# Shaping a nanobody against a bacterial DUF3224 protein

An arginine sits in a loop at the edge of this site, offering a positive charge at its tip and a long stem to lean against. Beside it, a set of strands presents methionines and other nonpolar side chains. The target is a bacterial DUF3224 domain-containing protein, and the binder is a 112-residue nanobody.

Target sequence: MSKTISGSFEVKLQPLESSAQDPLMGRMSIDKSFTGPLEGSSKGEMLTARTAVDSTAGYVAIEKFSGILEGKKGGFVLQHFGIMSGGNNRLILEVLPDSGTDELMGISGKMEIKRDRGHHYDFHYDLI

Starting nanobody: EVQLVESGGGLVQAGGSLRLSCVASGITIRYDDLAWYRQPPGNERDWVATIGYMYTDYADSVKGRFTVSRDNAKNTLYLQMNSLEPEDTATYYCWDYNRKIWGQGTLVTVSS

Predicted complex (target, then binder):
Amino acid sequence: MSKTISGSFEVKLQPLESSAQDPLMGRMSIDKSFTGPLEGSSKGEMLTARTAVDSTAGYVAIEKFSGILEGKKGGFVLQHFGIMSGGNNRLILEVLPDSGTDELMGISGKMEIKRDRGHHYDFHYDLI
Amino acid sequence: EVQLVESGGGLVQAGGSLRLSCVASGITIRYDDLAWYRQPPGNERDWVATIGYMYTDYADSVKGRFTVSRDNAKNTLYLQMNSLEPEDTATYYCWDYNRKIWGQGTLVTVSS
Repeated sequence: MSKTISGSFEVKLQPLESSAQDPLMGRMSIDKSFTGPLEGSSKGEMLTARTAVDSTAGYVAIEKFSGILEGKKGGFVLQHFGIMSGGNNRLILEVLPDSGTDELMGISGKMEIKRDRGHHYDFHYDLI
Repeated sequence: EVQLVESGGGLVQAGGSLRLSCVASGITIRYDDLAWYRQPPGNERDWVATIGYMYTDYADSVKGRFTVSRDNAKNTLYLQMNSLEPEDTATYYCWDYNRKIWGQGTLVTVSS
């Protein structure tokens, strides 16, 4: 049974040492704090690339959530693919299948991010 | 100590352009999520645009006309405003989501 929930998050990024040794490539830690029907935290990492065009950038990321989803305790992994180009963002952000733990075993889903008045998520998930 | 200071506002005719700046002091904004908001006369503060480390996002009313950007060397957030309309008249504020601080604002008046 699929559900859609919405809430807010805060994110902190910090640079990490990258083996690429390329000024246009980067590596960052991710720490997030979620509030609303999805409440808890996540930790993860991001690999970034920029180009000679300032408005173009890309990243991939993996983060592990731990907390409560609509009263159910557990965790899962979220995987990101993001491209910013020409003032547009393209983001794929999905639950890694089989990454659910505890009461969230069997979770699947995808997340959309909106930035009106902060950072907000729309989480579309299924739990068997 | 820690502050955000907006500048670049003024009076401009419809169809014109302005570039707003928000200079940060006492903090480094390179990895922060930053936003522009605006408050039209007699109205509430509305979201305009957000820039994060790997994304930008815009309110529908300004998409295609406004561009948010960041100069990390100058520790400065910018808002380039093109094709200005009278309904863009407002006091414009910058906001740092990570540090929860507002700037003092800069007034933009767009005349027809």

All structures and binding effects here are computed, and none has been tested experimentally. Numbering is sequential along each chain, not an antibody scheme. Every change is made in the binder, and each variant is compared with the parent, the best design up to that point.

## The CDR2 tyrosines and their neighbors

True or false: Arg30Ser + Tyr53Phe costs the binder some of its binding.

Prediction: true, binding is lost. Phe53 keeps the tyrosine's contacts with target Leu13, Met28 and Thr48 and its backbone hydrogen bond to Arg50. Neither residue at position 30 engages the target steadily, and binder Tyr55 even gains a hydrogen bond to target Arg115. The contacts don't explain the loss.

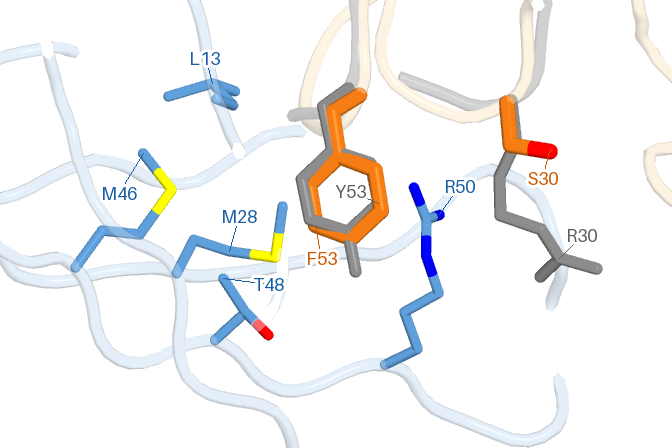
Tyr53Phe and Arg30Ser with target Leu13, Met28, Met46, Thr48 and Arg50; old side chains are gray, new ones orange and target residues blue. Each close-up shows one of several predicted models, with close polar atoms joined by dashes; the text follows the consensus of the predictions, so the two can differ.

Is Tyr53Leu + Tyr58Asp a gain-of-affinity pair?

Prediction: no, it reduces affinity. Leu53 still meets target Leu13 and Met28 but no longer reaches Thr48, while Asp58 gives up a faint touch on target Gly87. Leucine may cover this patch less well than a ring, though either change could be responsible.

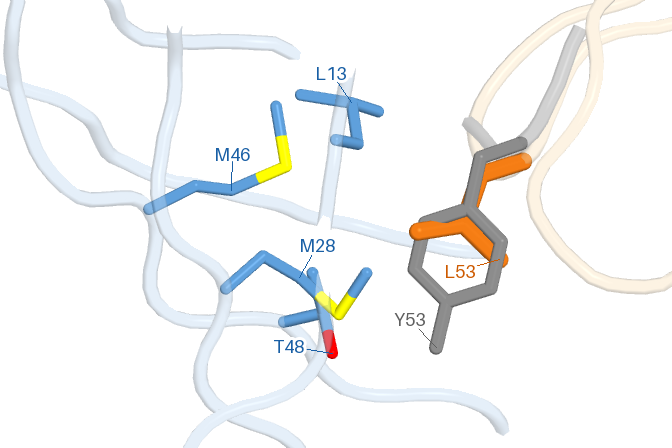
Tyr53Leu with target Leu13, Met28, Met46 and Thr48.

Does Tyr55Ser + Tyr97Asp strengthen, weaken or preserve binding?

Prediction: it strengthens binding, and this variant becomes the parent. Tyr55 lay against target Arg115 and hydrogen-bonded to His119; the smaller Ser55 bonds to Arg115 itself. Asp97 drops the tyrosine's contacts with target Gly118 but forms a hydrogen bond to His119, despite sitting near the like-charged Glu10. Binder Asp57 also gains a bond to target Asn89. Compact polar groups may suit this loop, but the credit can't be divided.

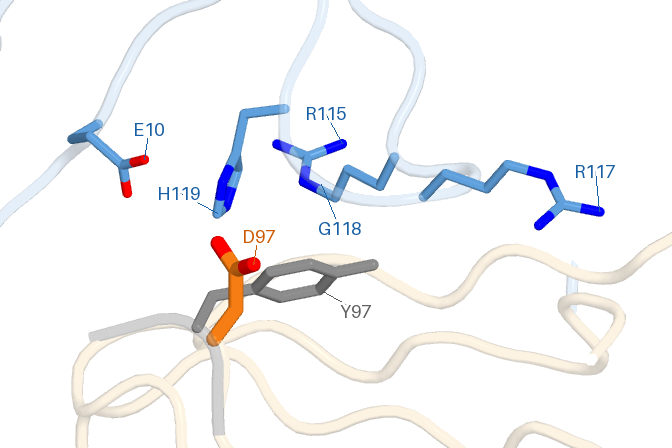
Tyr97Asp with target Glu10, Arg115, Arg117, Gly118 and His119.

Imagine the parent with Tyr31Trp + Tyr53Phe. How does its affinity compare?

Prediction: far lower, and the model can't place the binder reliably. In the parent, Tyr31 rests on target Pro15 and Met28, and Tyr53 now lies over Leu13, Met28 and Met46. Both rings share Met28, so enlarging one may crowd the other.

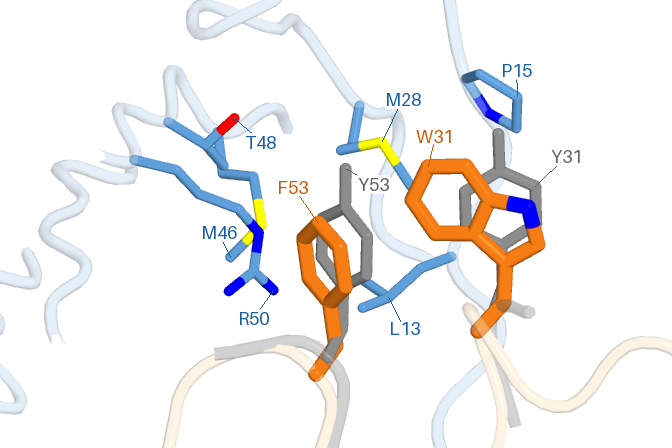
Tyr53Phe and Tyr31Trp with target Leu13, Pro15, Met28, Met46, Thr48 and Arg50.

Would Tyr53Arg + Ser55Gly hurt how this binder sticks?

Prediction: yes, badly, leaving no trustworthy binding mode. Arginine brings a charge to the nonpolar patch that Tyr53 covers, and glycine removes the hydroxyl that can bond to target Arg115. Either could plausibly unseat CDR2.

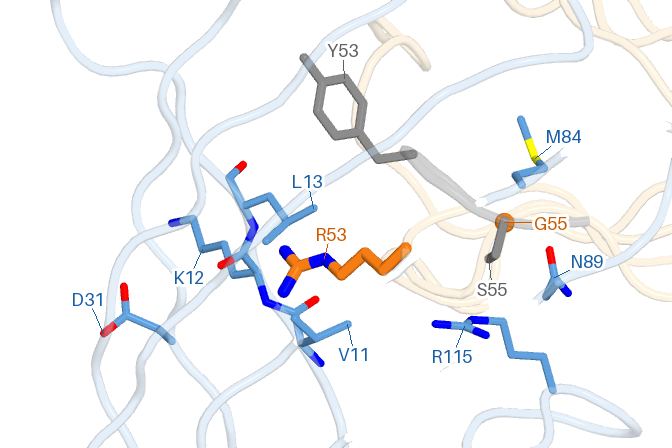
Tyr53Arg and Ser55Gly laid onto the parent's pose, with target residues including Leu13, Met84, Asn89 and Arg115.

## Around the target's Arg115 loop

Would swapping the parent for Asp57Pro + Asp97Gly improve our hit?

Prediction: no, it is a major setback, with the binder's position left uncertain. Asp57 forms a salt bridge with target Arg115 and a hydrogen bond with Asn89, while Asp97 bonds to His119. Neither new side chain can do those jobs, and proline also restricts the backbone.

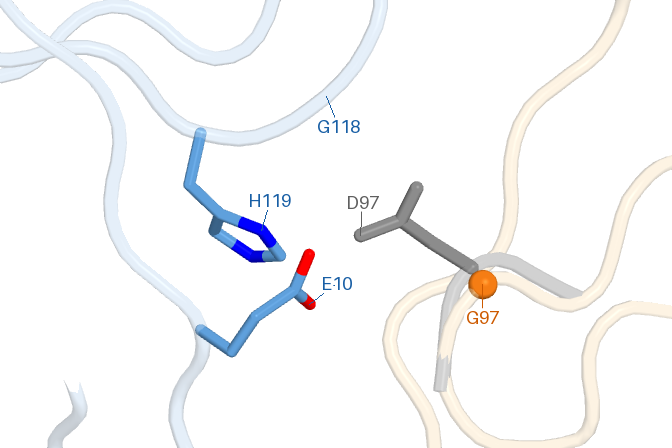
Asp97Gly laid onto the parent's pose, with target Glu10, Gly118 and His119.

True or false: Thr50Lys alone sacrifices binding.

Prediction: true, and heavily; no dependable complex emerges. Binder Thr50 tucks against target Arg115 and hydrogen-bonds to its backbone. A long, positive lysine probably fits poorly so close to an arginine, though size and charge can't be separated here.

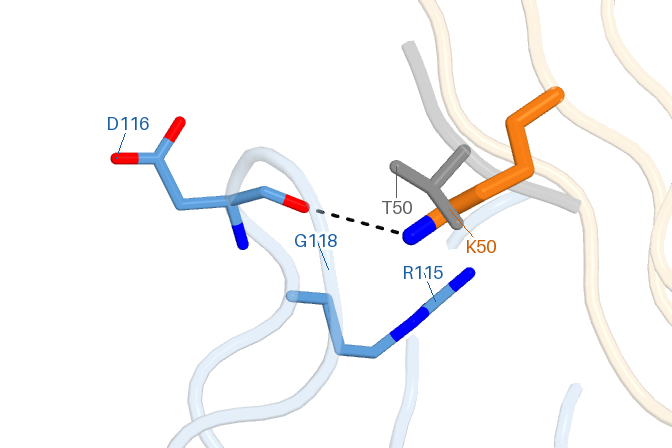
Thr50Lys with target Arg115, Asp116 and Gly118.

Does Asp33Lys + Tyr53Phe + Ser55Phe bring a gain in affinity?

Prediction: no, affinity falls sharply and the pose is unresolved. In the parent, Asp33 bonds to target His119, Ser55 bonds to Arg115, and Tyr53 covers the nonpolar patch. Adding positive charge and bulk near the arginine is a plausible cause, but none of the changes is isolated.

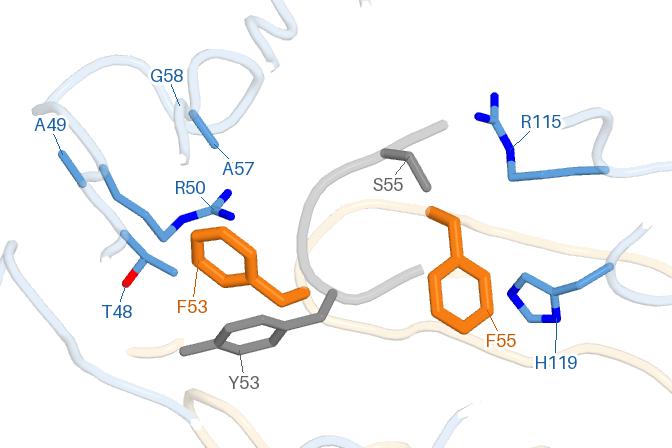
Tyr53Phe and Ser55Phe with target residues including Thr48, Arg50, Arg115 and His119.

## The nonpolar patch and the charged edge

What is the best estimate for Tyr53Trp: stronger, weaker or preserved binding?

Prediction: much weaker. Trp53 keeps target Met28 and the backbone bond to Arg50, but trades Leu13 and Met46 for Thr48 and Arg50. Binder Tyr37 also loses contact with target Arg117. The larger ring seems to sit differently and may shift the whole nanobody.

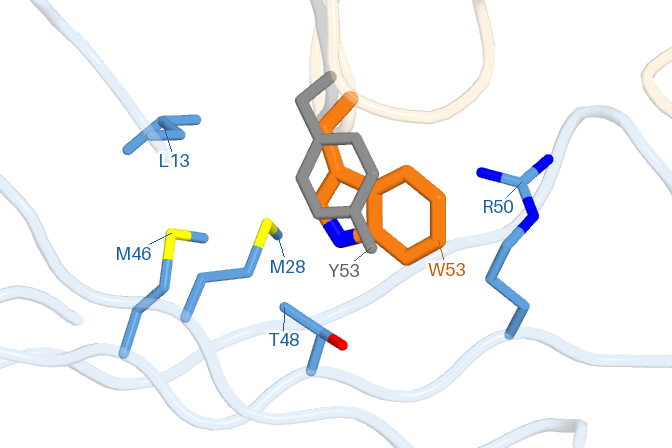
Tyr53Trp with target Leu13, Met28, Met46, Thr48 and Arg50.

Picture a binder differing only by Asp57Tyr + Tyr58Asp + Asp97Met. Where does its affinity land?

Prediction: far below the parent's, without a credible docked structure. The aspartates that engage target Arg115, Asn89 and His119 are again removed together, along with the ring that grazes Gly87. A new acid at 58 apparently can't stand in for them.

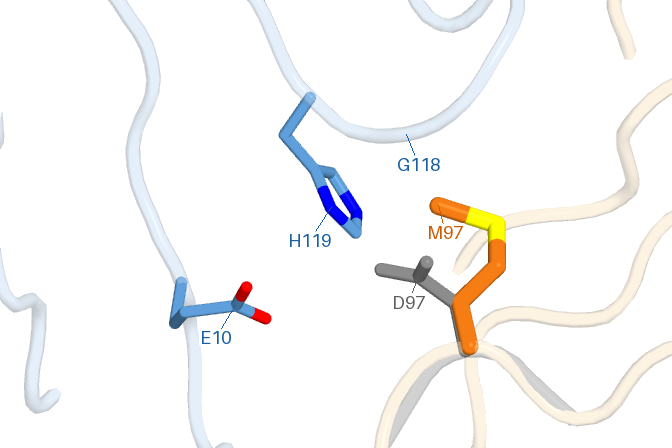
Asp97Met laid onto the parent's pose, with target Glu10, Gly118 and His119.

Would Lys100Arg harm the binder's grip?

Prediction: yes, it hurts. Lys100 forms a salt bridge with target Glu10, whereas Arg100 finds no lasting partner. Binder Asp97 is no longer close to Glu10, but that relief doesn't compensate. The charge is unchanged, so side-chain geometry probably matters.

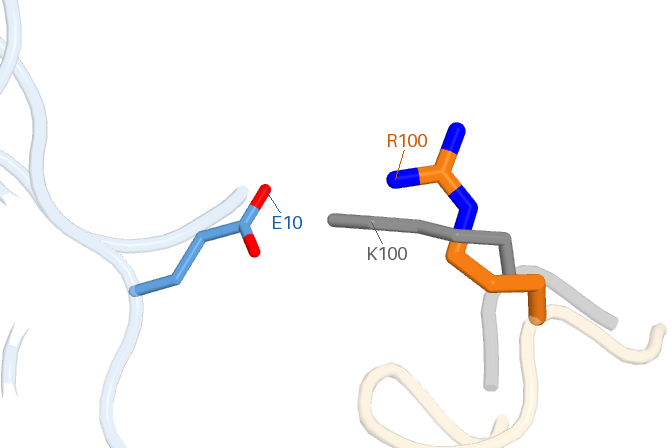
Lys100Arg with target Glu10.

## CDR2 against the strands

Would moving to Arg30Glu + Thr56Val + Arg99Asn give us a better hit?

Prediction: yes, an improvement, and all three changes are carried forward. Val56 keeps threonine's contact with target Met84 and its backbone bond to Asn89, and adds Gly87. Binder Lys63 gains a hydrogen bond to target Asn88, although Asp57 loses its salt bridge with Arg115. Positions 30 and 99 make no consistent contact before or after. Replacing a hydroxyl with a methyl may suit Met84, but the reduced positive charge could also contribute.

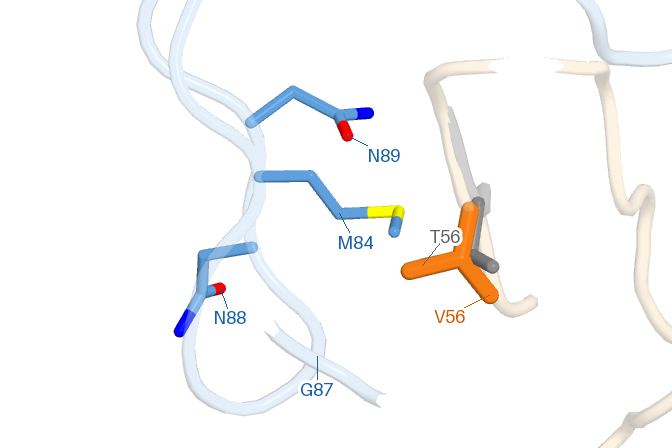
Thr56Val with target Met84, Gly87, Asn88 and Asn89.

True or false: Met54Asn gives up some binding.

Prediction: true, binding declines. Met54 stretches across target Met46, Thr48, Ala57, Gly58 and Tyr59, while the shorter, polar Asn54 reaches only Tyr59. Binder Tyr53 picks up Thr48, but much of this largely nonpolar surface seems to be left uncovered.

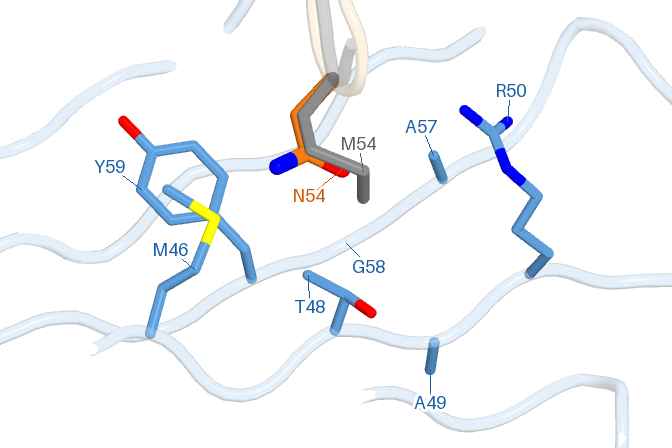
Met54Asn with target residues including Met46, Thr48, Ala57, Gly58 and Tyr59.

Is Tyr31Val + Tyr58Met + Asp97Asn an affinity-raising combination?

Prediction: no, affinity drops. Val31 retains target Met28 but misses Pro15, and Met58 loses the light touch on Gly87. Asn97 preserves the hydrogen bond to His119 and removes the like-charge pairing with Glu10. That looks favorable, so the lost tyrosines are reasonable suspects, though unproven ones.

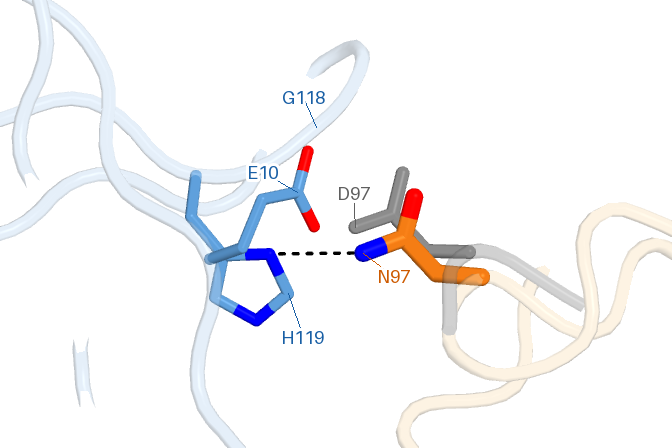
Asp97Asn with target Glu10, Gly118 and His119.

By this estimate, does Met54Ile + Ser55Tyr tighten, loosen or preserve binding?

Prediction: it loosens binding. Ile54 keeps most of methionine's contacts but misses target Gly58. Tyr55 leans on target Met84 and Arg115 without serine's hydrogen bond. Binder Thr50 also loses its hold on Arg115, and Trp47 its contact with Arg117, suggesting that the restored ring may push the target loop away.

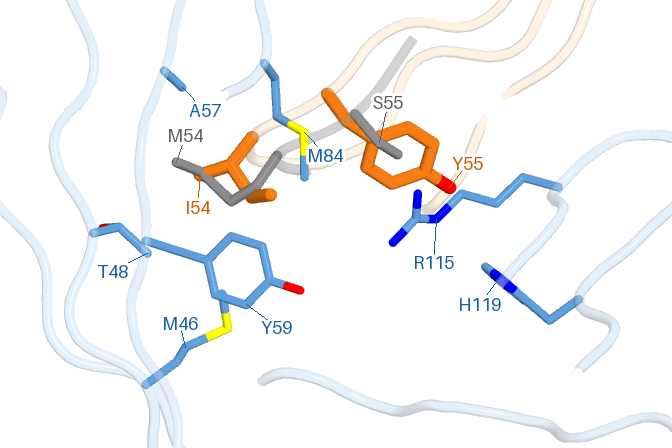
Met54Ile and Ser55Tyr with target residues including Met46, Thr48, Tyr59, Met84 and Arg115.

Suppose the parent carries Val56Leu + Lys100Asn. How does affinity respond?

Prediction: it is lower. Leu56 keeps target Met84 but loses Gly87, and neutral Asn100 forfeits the salt bridge to Glu10. Binder Lys63 also lets go of target Asn88. Asp57 regains its bridge to Arg115, apparently without offsetting these losses.

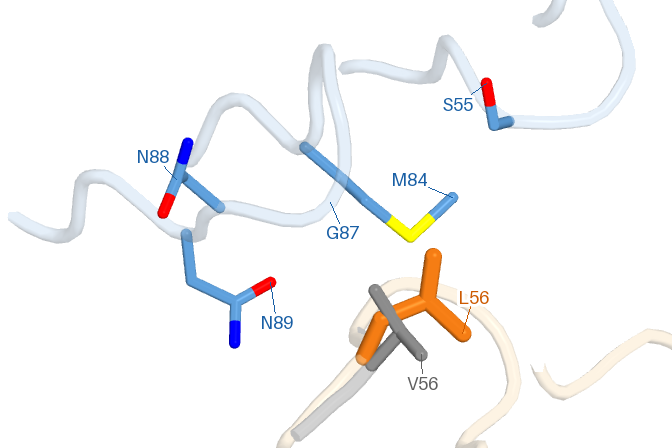
Val56Leu with target Ser55, Met84, Gly87, Asn88 and Asn89.

## Beside the target's His119

Would Asp33Ser hurt binding?

Prediction: no, it should help, and this variant becomes the parent. In the outgoing parent, Asp33 bridges to target Arg115 and hydrogen-bonds to His119; Ser33 only brushes His119. Meanwhile, binder Asp57 recovers its salt bridge with Arg115. Perhaps the two aspartates compete for one arginine, or Asp33 pays too much to shed its water. The contacts alone don't settle it.

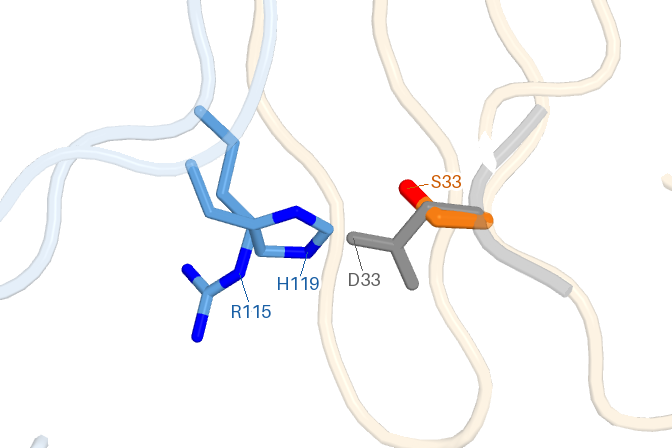
Asp33Ser with target Arg115 and His119.

Would trading the parent for Asp97Ser be an upgrade?

Prediction: no, a setback. Asp97 hydrogen-bonds to target His119, which the shorter serine hardly reaches. That bond appears to be worth more than escaping the nearby negative charge of Glu10.

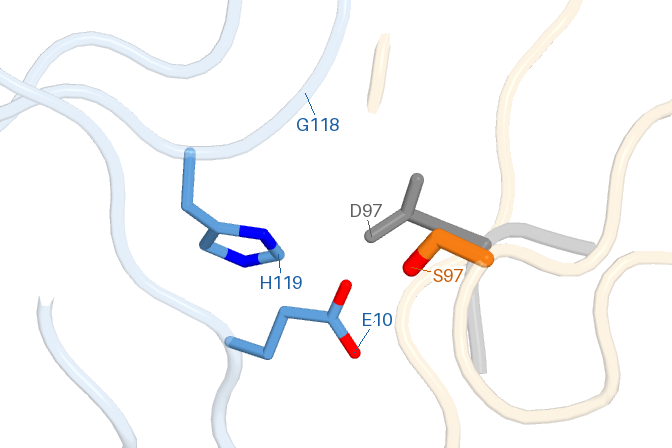
Asp97Ser with target Glu10, Gly118 and His119.

## What this target wants

The best design carries Arg30Glu + Asp33Ser + Tyr55Ser + Thr56Val + Tyr97Asp + Arg99Asn. It has a confidently modeled interface and is predicted to bind far better than the start.

Final nanobody: EVQLVESGGGLVQAGGSLRLSCVASGITIEYDSLAWYRQPPGNERDWVATIGYMSVDYADSVKGRFTVSRDNAKNTLYLQMNSLEPEDTATYYCWDDNNKIWGQGTLVTVSS

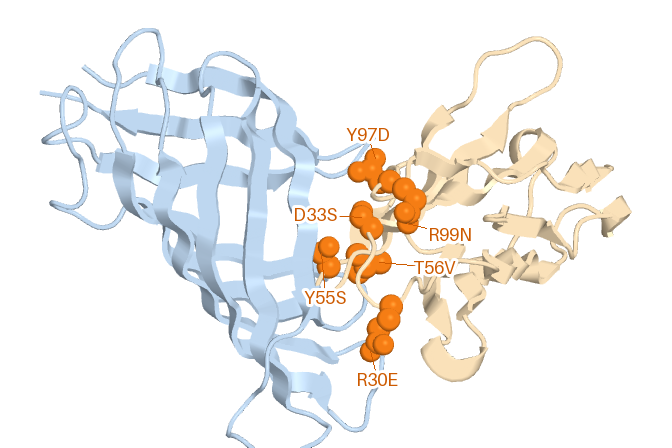
The final complex, with the target pale blue, the binder pale orange and side chains that differ from the start as orange spheres.

On the strands, the predictions favor well-fitted nonpolar contact: binder Tyr31 and Tyr53 around target Met28, Met54 reaching toward Tyr59, and Val56 beside Met84. Every variant that replaces Tyr53 fares worse, although only tryptophan is tried alone.

Around target Arg115, they favor compact polar side chains: binder Thr50 and Ser55 for hydrogen bonds, Asp57 for the salt bridge, and serine rather than another acid at 33. Framework residues Tyr37, Arg45, Asp46 and Trp47 also hold this loop in the model, but are never varied. In CDR3, the preference is for Asp97 reaching target His119 and Lys100 pairing with Glu10.

The modeled results argue against lysine or extra bulk beside target Arg115, an oversized ring at binder position 53, a short polar residue at 54, and even the conservative arginine at 100.